# Shaping a minibinder for a YceI family protein

The surface covered by this binder joined a helical stretch, a strand edge and several loops of the target, a YceI family protein from Kordiimonadales. The binder was a 68-residue miniprotein built from a sheet and a helix. Every structure and binding effect described here was computed, not measured.

Target sequence: MKAFIAVFMLATAPAAASDWQLDREASHLGFAYQQTGAPTEGQFSAFDADISFDPADPAAAKIRVVVDLASIDLGAKDRNKIAADPIWFDSGAHSEAVFTATGATSLGGNRYRADGALAIKGIEKPATLDFTLDIDGDTAHAVGSATLARLDWDLGGGQYASERFIGFSVQVNFDIKAERIAP

Starting binder: MLFREDIGQYRFEVKKEDGIYIFDVYFNESDNGGEDYHPFLRYKTDDEADVFEAKDEFKQIMRDFLNR

Predicted starting complex, target first:
């Protein structure tokens, strides 16, 4: 019994969920919205993620994404300055947007859904990520989206905001590459 | 031209063309005293009251922004 237990304990590395290291330079976090009825896009150039995800057990997933709101790029300096204003992201007081999810659901094939919480401007609301995941050895590639209602986070809220200038719906699009962290 | 006002580096205009009211905002990208206006926003409506409400609403938003 002692020799069998010792051999079994030496032969069994801990079975942990795979940990993934974000490759930020190979990854993209963008969003699209309507400005006076015209499609408009932005992106964030600085973000990080802590990811525990195994396709064999998606219900055990843990996802945390932190976005540096000062890294917003709307294609013009005046637009980026406006986005940092208190009526919008209020980036001086709330420098980060944070998404967290515990568990993911398989939607068949390589498709998954993560229901989580998104905190922006000190306001936390539900948000759902839909994505495909392709794993090739130690490389993961996730491509997906979320649809958000900006006023849920008071982004351009109050009586000075309407759909006249900025639509209420925002589509987040992400293209994420990550490398498996060796156990 | 029904309205024109400069607020900081932003130029606000309201005009009517072919029965449509147009509210335009331009941003002056010049940093040397010249003029280098680029389109920032355009709002169109067939309702005169609506276009001026839109102009007043956005003007107040930008004044609040520029006074921070």

At the outset, the binder's fourth strand made backbone hydrogen bonds to the target's Gln35, Thr36 and Arg79. The binder's helix ran from the target's Arg164 and Phe165, past Tyr160, to Lys81, Ile82 and Asp85. Each round edited the best binder so far, called the incumbent, so edited positions always belong to the binder.

## 1. Positions 27, 54 and 58

The variant with arginine in place of Phe27, aspartate in place of Ala54 and tyrosine in place of Phe58 underperformed the incumbent in predicted binding. Phe27 had rested on the target's Asp78, Ala54 on its Arg164 and Phe165, and Phe58 on its Phe165. The variant could not be placed reliably. Putting charges into packed positions may have been costly, but no edit was isolated.

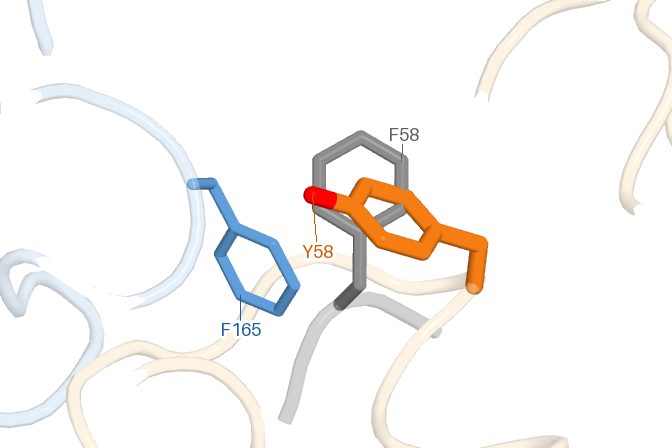
Tyrosine (orange) in place of Phe58 (gray) beside the target's Phe165 (blue), with the variant laid onto the earlier design's pose. Each close-up shows one of several predicted models, with close polar atoms joined by dashes; some don't hold up in repeat predictions, and the text doesn't count them.

## 2. Position 65

Consider glutamine in place of Phe65: it hurt predicted binding. The ring had lain against the target's Lys81, Ile82 and Asp85, and without it no dependable arrangement emerged. A polar amide was probably a poor cover for the nonpolar surface around the target's Ile82.

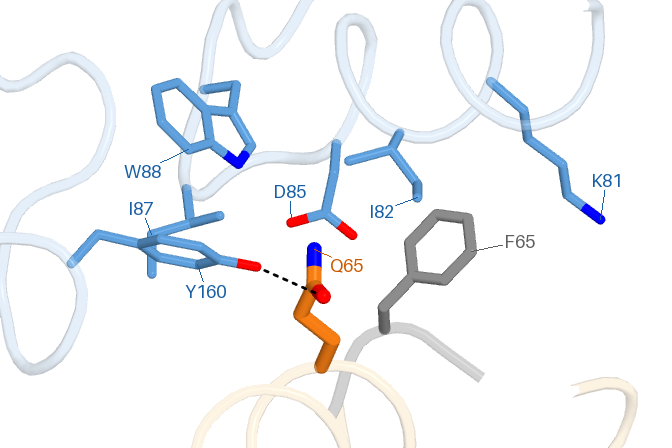
Glutamine in place of Phe65, among target residues including Lys81, Ile82 and Asp85.

## 3. Positions 58, 62 and 67

Carrying tyrosine in place of Phe58, isoleucine in place of Met62 and alanine in place of Asn67, the modelled complex appeared more stable than the incumbent's. Tyr58 kept the contact with the target's Phe165 and added packing and a hydrogen bond with its Tyr160. Met62 had only grazed the target's Ile82, while Ile62 and both residues at position 67 had no lasting contact.

Tyrosine offered the most visible explanation, although the other edits could have helped through the binder's helix. All three were carried forward.

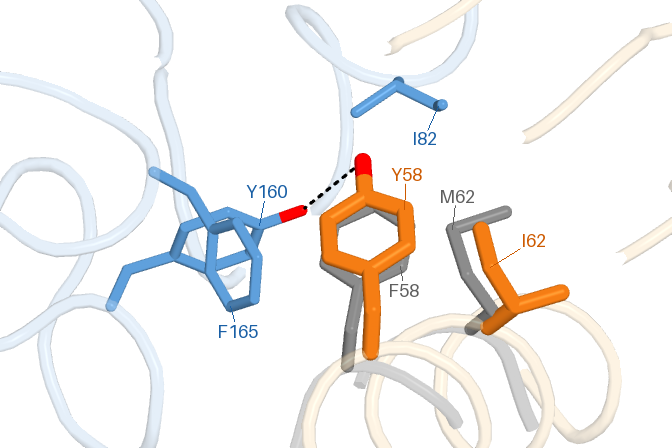
Tyrosine in place of Phe58 and isoleucine in place of Met62, with the target's Ile82, Tyr160 and Phe165.

## 4. Position 40

Benchmarked against the incumbent, the variant with serine in place of Phe40 ranked far higher for predicted binding. The ring had leaned on the target's Asp78, Arg79 and Ile82. Serine gave up that packing and the backbone hydrogen bond to Arg79, kept the one to the target's Gln35, and formed a hydrogen bond to Asp78.

The binder's Tyr10 also settled against Asp78, and its Glu29 no longer held a like charge close by. A small hydrogen-bond donor seemed to suit this acidic spot better than a bulky ring. This variant became the incumbent.

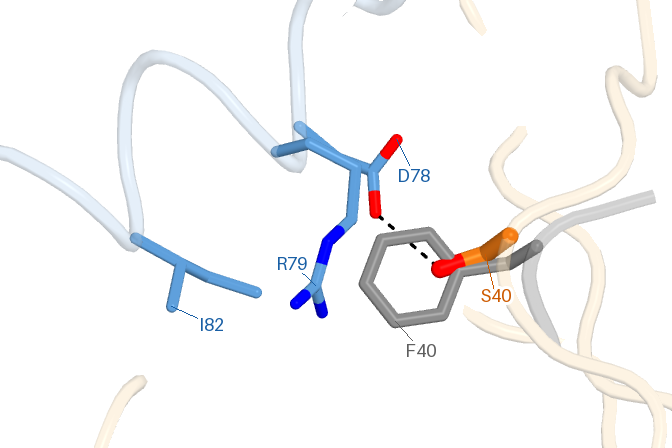
Serine in place of Phe40, with the target's Asp78, Arg79 and Ile82.

## 5. Positions 23, 59 and 64

In a word, the prediction for leucine in place of Phe23, methionine in place of Lys59 and asparagine in place of Asp64 was "better". Positions 23 and 59 had no regular contact with the target before or after. Asn64 retained aspartate's hydrogen bond to the target's Gln159 but lost the packing against it. The contacts did not explain the gain, and the three edits went forward together.

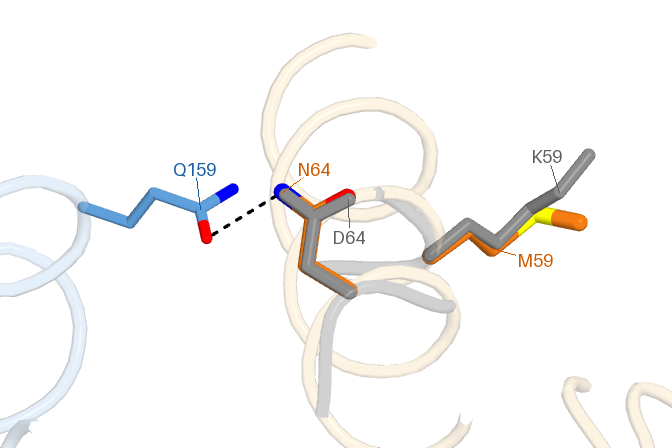
Asparagine in place of Asp64 and methionine in place of Lys59, with the target's Gln159.

## 6. Position 53

With aspartate in place of Glu53, predicted binding paralleled the incumbent's. Glutamate had lain along the target's Arg164 and formed a salt bridge with it, whereas the shorter aspartate hardly reached it. The binder's Tyr43 also lost its hydrogen bond to that arginine. The binder's other acids there, Asp50 and Glu57, may have sufficed. The incumbent kept Glu53.

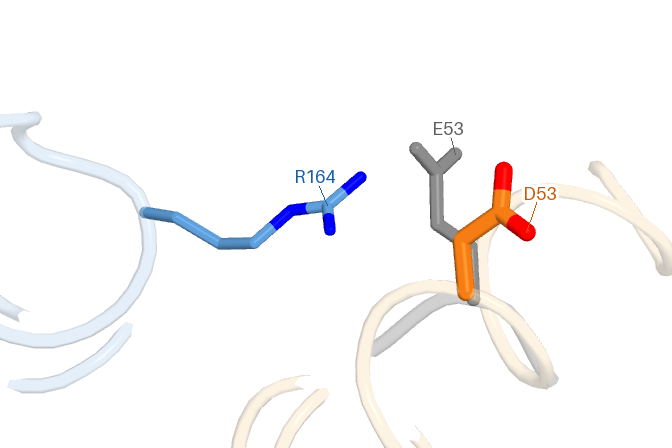
Aspartate in place of Glu53, with the target's Arg164.

## 7. Position 40

Next came phenylalanine in place of Ser40, a reversal that weakened predicted binding. The ring recovered its packing against the target's Arg79 and Ile82, and the backbone bond to Arg79 returned. However, the target's Asp78 lost its hydrogen bond from serine and its packing with the binder's Tyr10, and again had the charge of the binder's Glu29 nearby. Satisfying Asp78 apparently mattered more than adding bulk, and serine stayed.

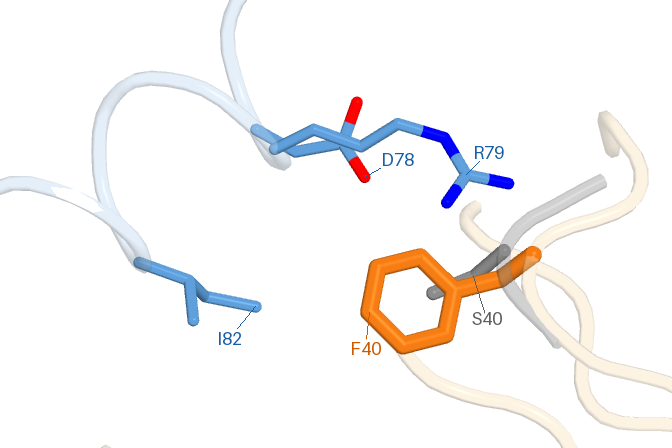
Phenylalanine in place of Ser40, with the target's Asp78, Arg79 and Ile82.

## 8. Position 58

Carrying phenylalanine in place of Tyr58, the computed complex appeared less stable than the incumbent's. This isolated the hydroxyl and supported keeping tyrosine, but the contacts gave no clear reason. In this comparison Tyr58 touched only the target's Phe165, while phenylalanine touched its Tyr160 too. The hydrogen bond seen in round 3 was therefore too inconsistent to be a secure explanation.

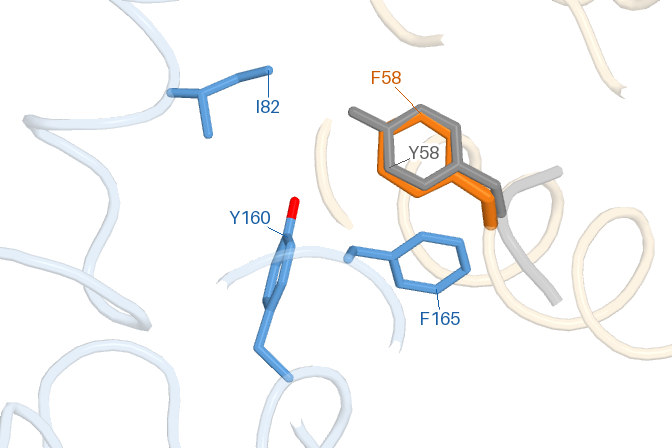
Phenylalanine in place of Tyr58, with the target's Ile82, Tyr160 and Phe165.

## 9. Positions 41, 50 and 68

Set against the incumbent, the variant with glycine in place of Leu41, glutamate in place of Asp50 and valine in place of Arg68 ranked far lower for predicted binding. Leu41 had nestled against the target's Thr36 and Phe165, while Asp50 and Arg68 had formed salt bridges with its Arg164 and Asp85, respectively. No convincing complex was found. Glycine removes a side chain and tends to loosen strands, but the other edits may have shared the blame.

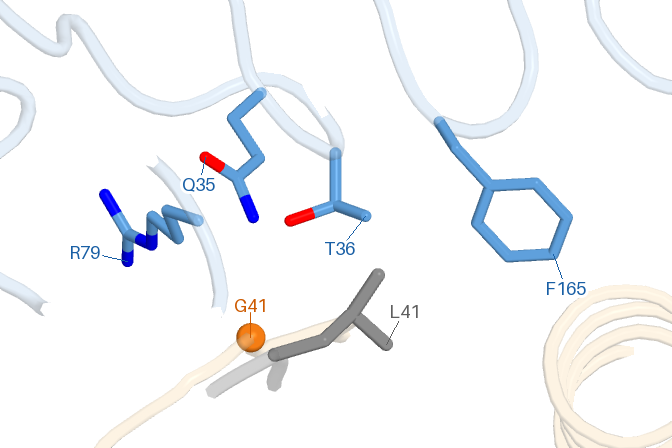
Glycine in place of Leu41, with the target's Gln35, Thr36, Arg79 and Phe165.

## 10. Positions 43, 61 and 65

Summed up briefly, valine in place of Tyr43, phenylalanine in place of Ile61 and tyrosine in place of Phe65 were far worse for predicted binding. Position 43 traded the target's Thr36 and Arg164 for Ala38, position 61 traded its Gln159 for Ile82, and position 65 lost its Lys81.

The binder shifted, losing the backbone bond from its Ser40 and the packing of its Leu41. Larger helix side chains and a smaller strand side chain may together have pushed it out of position.

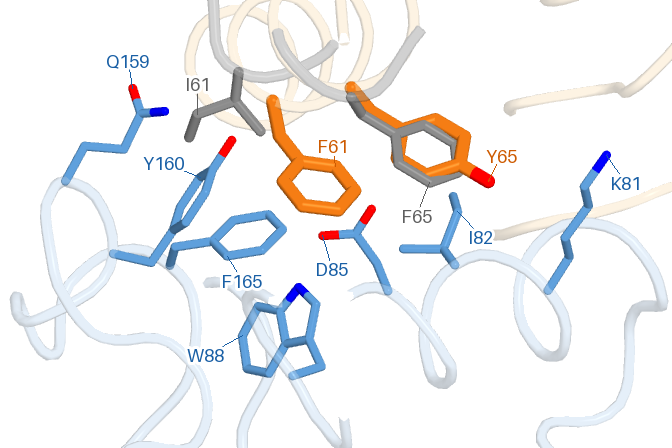
Phenylalanine in place of Ile61 and tyrosine in place of Phe65, with target residues including Lys81, Ile82, Tyr160 and Phe165.

## 11. Position 18

The variant with asparagine in place of Asp18 matched the incumbent in predicted binding. Neither loop residue engaged the target steadily. The hydrogen bond from the binder's Tyr43 to the target's Arg164 disappeared, again without evident cost. The edit was not kept.

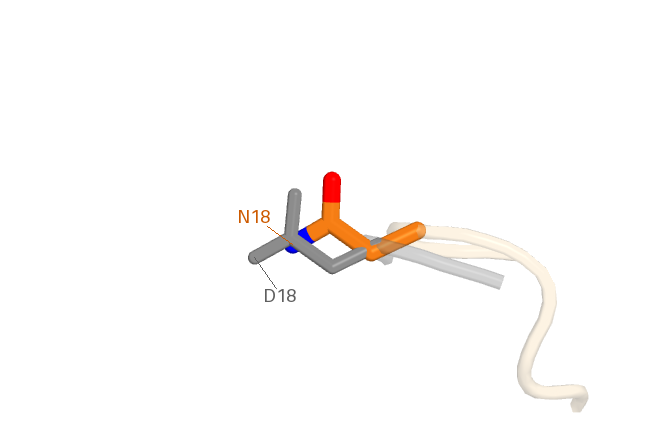
Asparagine in place of Asp18, with no target residue near enough to draw.

## 12. Position 32

Now take aspartate in place of Asn32, which left predicted binding unchanged. This loop position made no sustained contact in either form, so the added charge probably faced solvent. The incumbent stood.

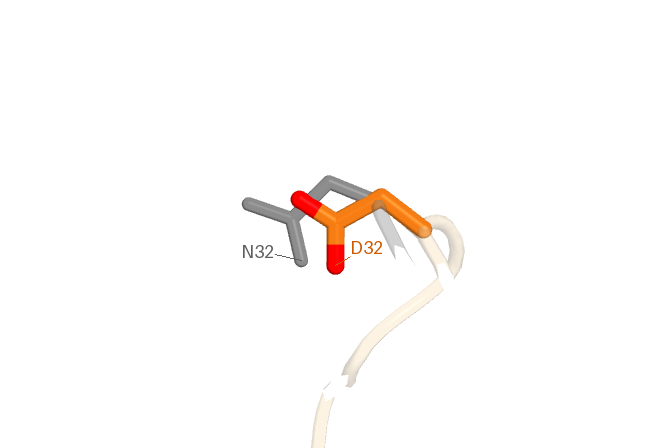
Aspartate in place of Asn32, with no target residue within drawing range.

## 13. Positions 29, 39 and 41

With lysine in place of Glu29, leucine in place of Pro39 and aspartate in place of Leu41, the modelled complex appeared far less stable than the incumbent's. Position 29 lost its contact with the target's Lys77, and position 39 its faint touch on the target's Arg79. Asp41 formed hydrogen bonds to the target's Gln35 and Thr36 but left Phe165.

The binder's Ser40 also lost its backbone bond, and its Tyr10 stopped packing against the target's Asp78. The new polar contacts apparently could not repay these combined losses.

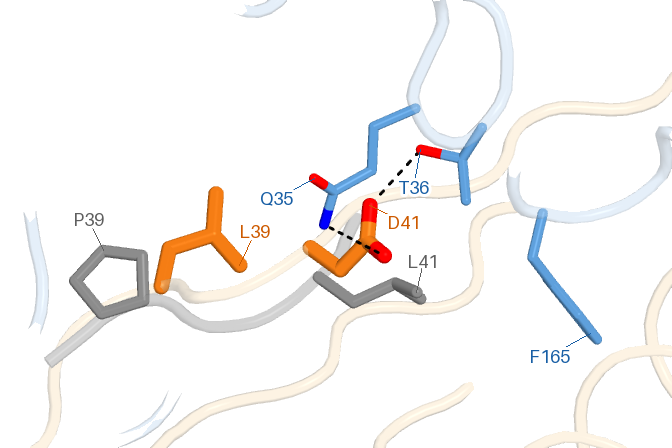
Aspartate in place of Leu41 and leucine in place of Pro39, with the target's Gln35, Thr36 and Phe165.

## 14. Position 49

Benchmarked against the incumbent, the variant with aspartate in place of Ala49 ranked about equally for predicted binding. Neither side chain had a persistent partner on the target, suggesting that an extra acid on this helix offered little without one. Alanine remained.

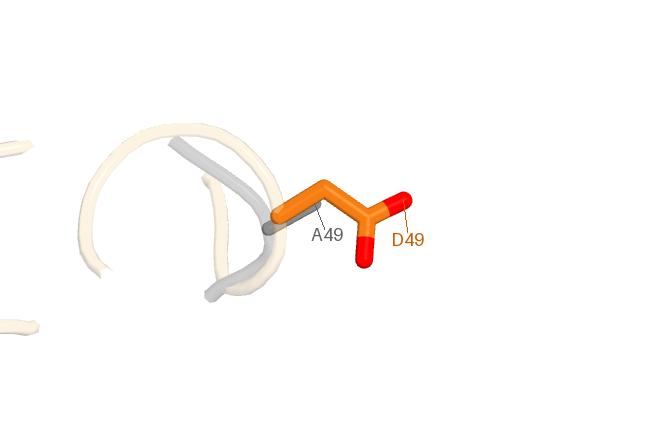
Aspartate in place of Ala49, with no target residue close enough to show.

## 15. Position 41

The computed verdict on threonine in place of Leu41 was short: far worse. Leucine had spanned the target's Thr36 and Phe165, whereas threonine merely brushed its Gln35 and Thr36. The binder's Glu53 also lost its packing against the target's Arg164.

This single edit showed that position 41 mattered by itself. Threonine generally suits strands, so lost nonpolar reach was the likelier cause, a reading that also fitted the glycine and aspartate variants.

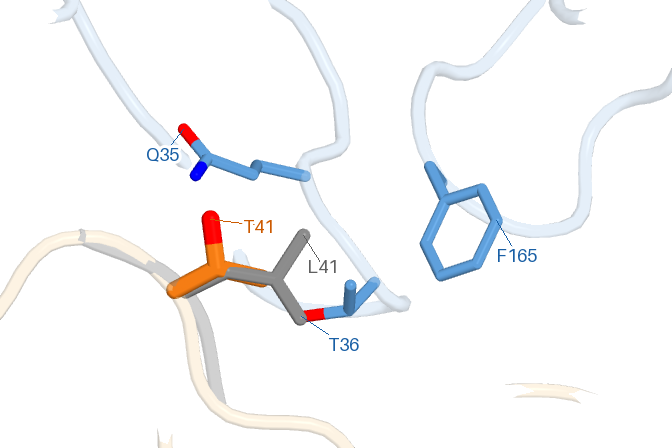
Threonine in place of Leu41, with the target's Gln35, Thr36 and Phe165.

## 16. Positions 10, 53 and 60

The variant with glutamine in place of Tyr10, tryptophan in place of Glu53 and serine in place of Gln60 fell far short of the incumbent in predicted binding. Tyr10 had given the target's Asp78 packing and a hydrogen bond, Glu53 had paired with its Arg164, and Gln60 had skimmed its Gln159. The variant's placement was uncertain. Since round 6 had tolerated losing the Glu53 salt bridge, tryptophan's bulk or the removal of Tyr10 seemed likelier causes.

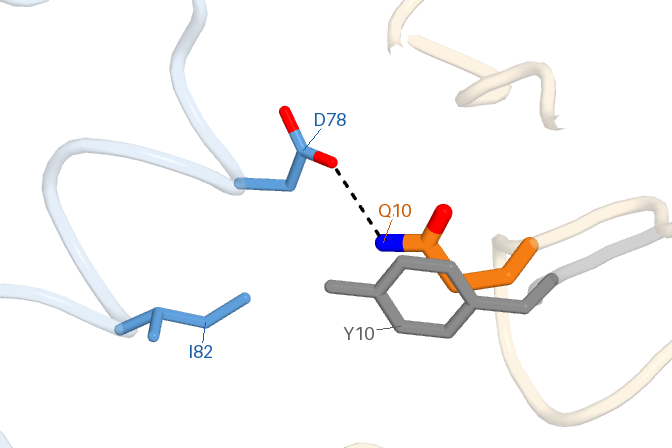
Glutamine in place of Tyr10, with the target's Asp78 and Ile82.

## 17. Positions 54, 57 and 65

Consider phenylalanine in place of Ala54, aspartate in place of Glu57 and leucine in place of Phe65. Together they hurt predicted binding greatly. Phe54 added contact with the target's Thr36, Asp57 kept the salt bridge to its Arg164 but left Phe165, and Leu65 no longer reached its Lys81.

On the binder's strand, Leu41 lost the target's Phe165, and Tyr43 lost both its packing against Thr36 and its hydrogen bond to Arg164. The new ring may have crowded these neighbours, though it was never tested alone.

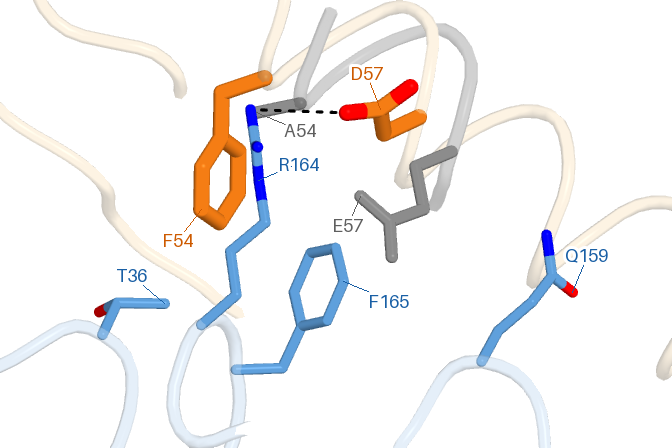
Phenylalanine in place of Ala54 and aspartate in place of Glu57, with the target's Thr36, Gln159, Arg164 and Phe165.

## 18. Positions 10, 40 and 65

Carrying phenylalanine in place of Tyr10, lysine in place of Ser40 and alanine in place of Phe65, the predicted complex appeared far less stable than the incumbent's. The edits removed the hydroxyls facing the target's Asp78 and the ring covering its Lys81, Ile82 and Asp85. Lysine might in principle have paired with Asp78, but no trustworthy structure emerged to show it, and the three effects could not be separated.

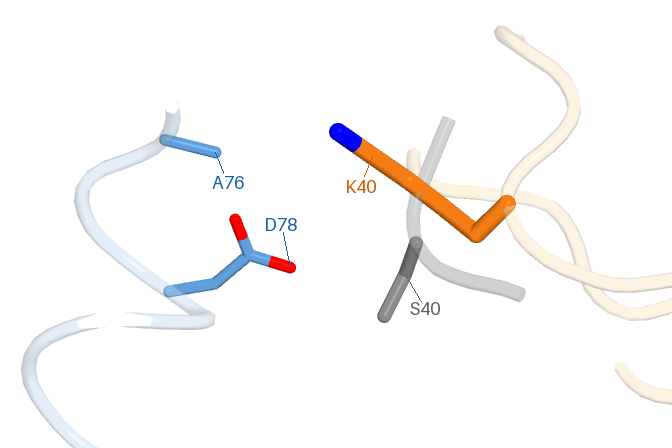
Lysine in place of Ser40, with the target's Ala76 and Asp78.

## The resulting design and what the target wants

The best design was the one from round 5. It carried Leu23, Ser40, Tyr58, Met59, Ile62, Asn64 and Ala67, had a confidently modelled interface, and ranked far above the start for predicted binding.

Final binder: MLFREDIGQYRFEVKKEDGIYILDVYFNESDNGGEDYHPSLRYKTDDEADVFEAKDEYMQIIRNFLAR

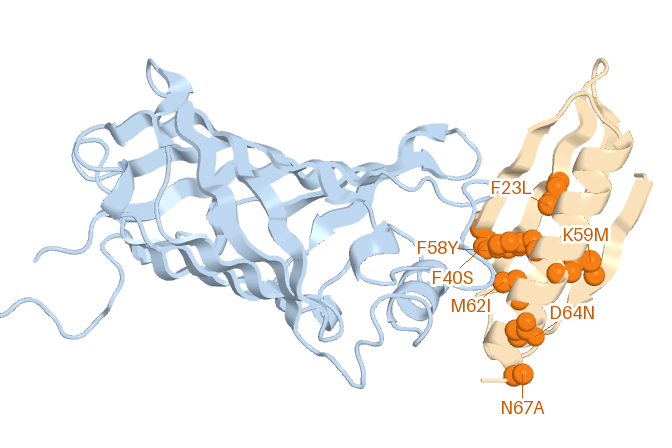
The whole final complex, with the target pale blue, the binder pale orange and the side chains that differ from the start as orange spheres.

On the binder's fourth strand, the predictions favored a small hydrogen-bond donor at position 40 for the target's Asp78, and a nonpolar side chain with leucine's reach at position 41 for its Thr36 and Phe165. On the helix, they favored tyrosine at position 58 beside the target's Phe165, and phenylalanine at position 65 over its Lys81, Ile82 and Asp85. Single edits supported all four choices.

Less directly, they favored keeping the binder's Tyr10, Phe27, Tyr43 and Ile61, a small residue at position 54, and acids around the target's Arg164, although the salt bridge from position 53 was dispensable. They argued against a bulky ring at position 40, short or polar residues at position 41, a polar amide at position 65, and combinations that added bulk to the helix at the expense of the strand's contacts.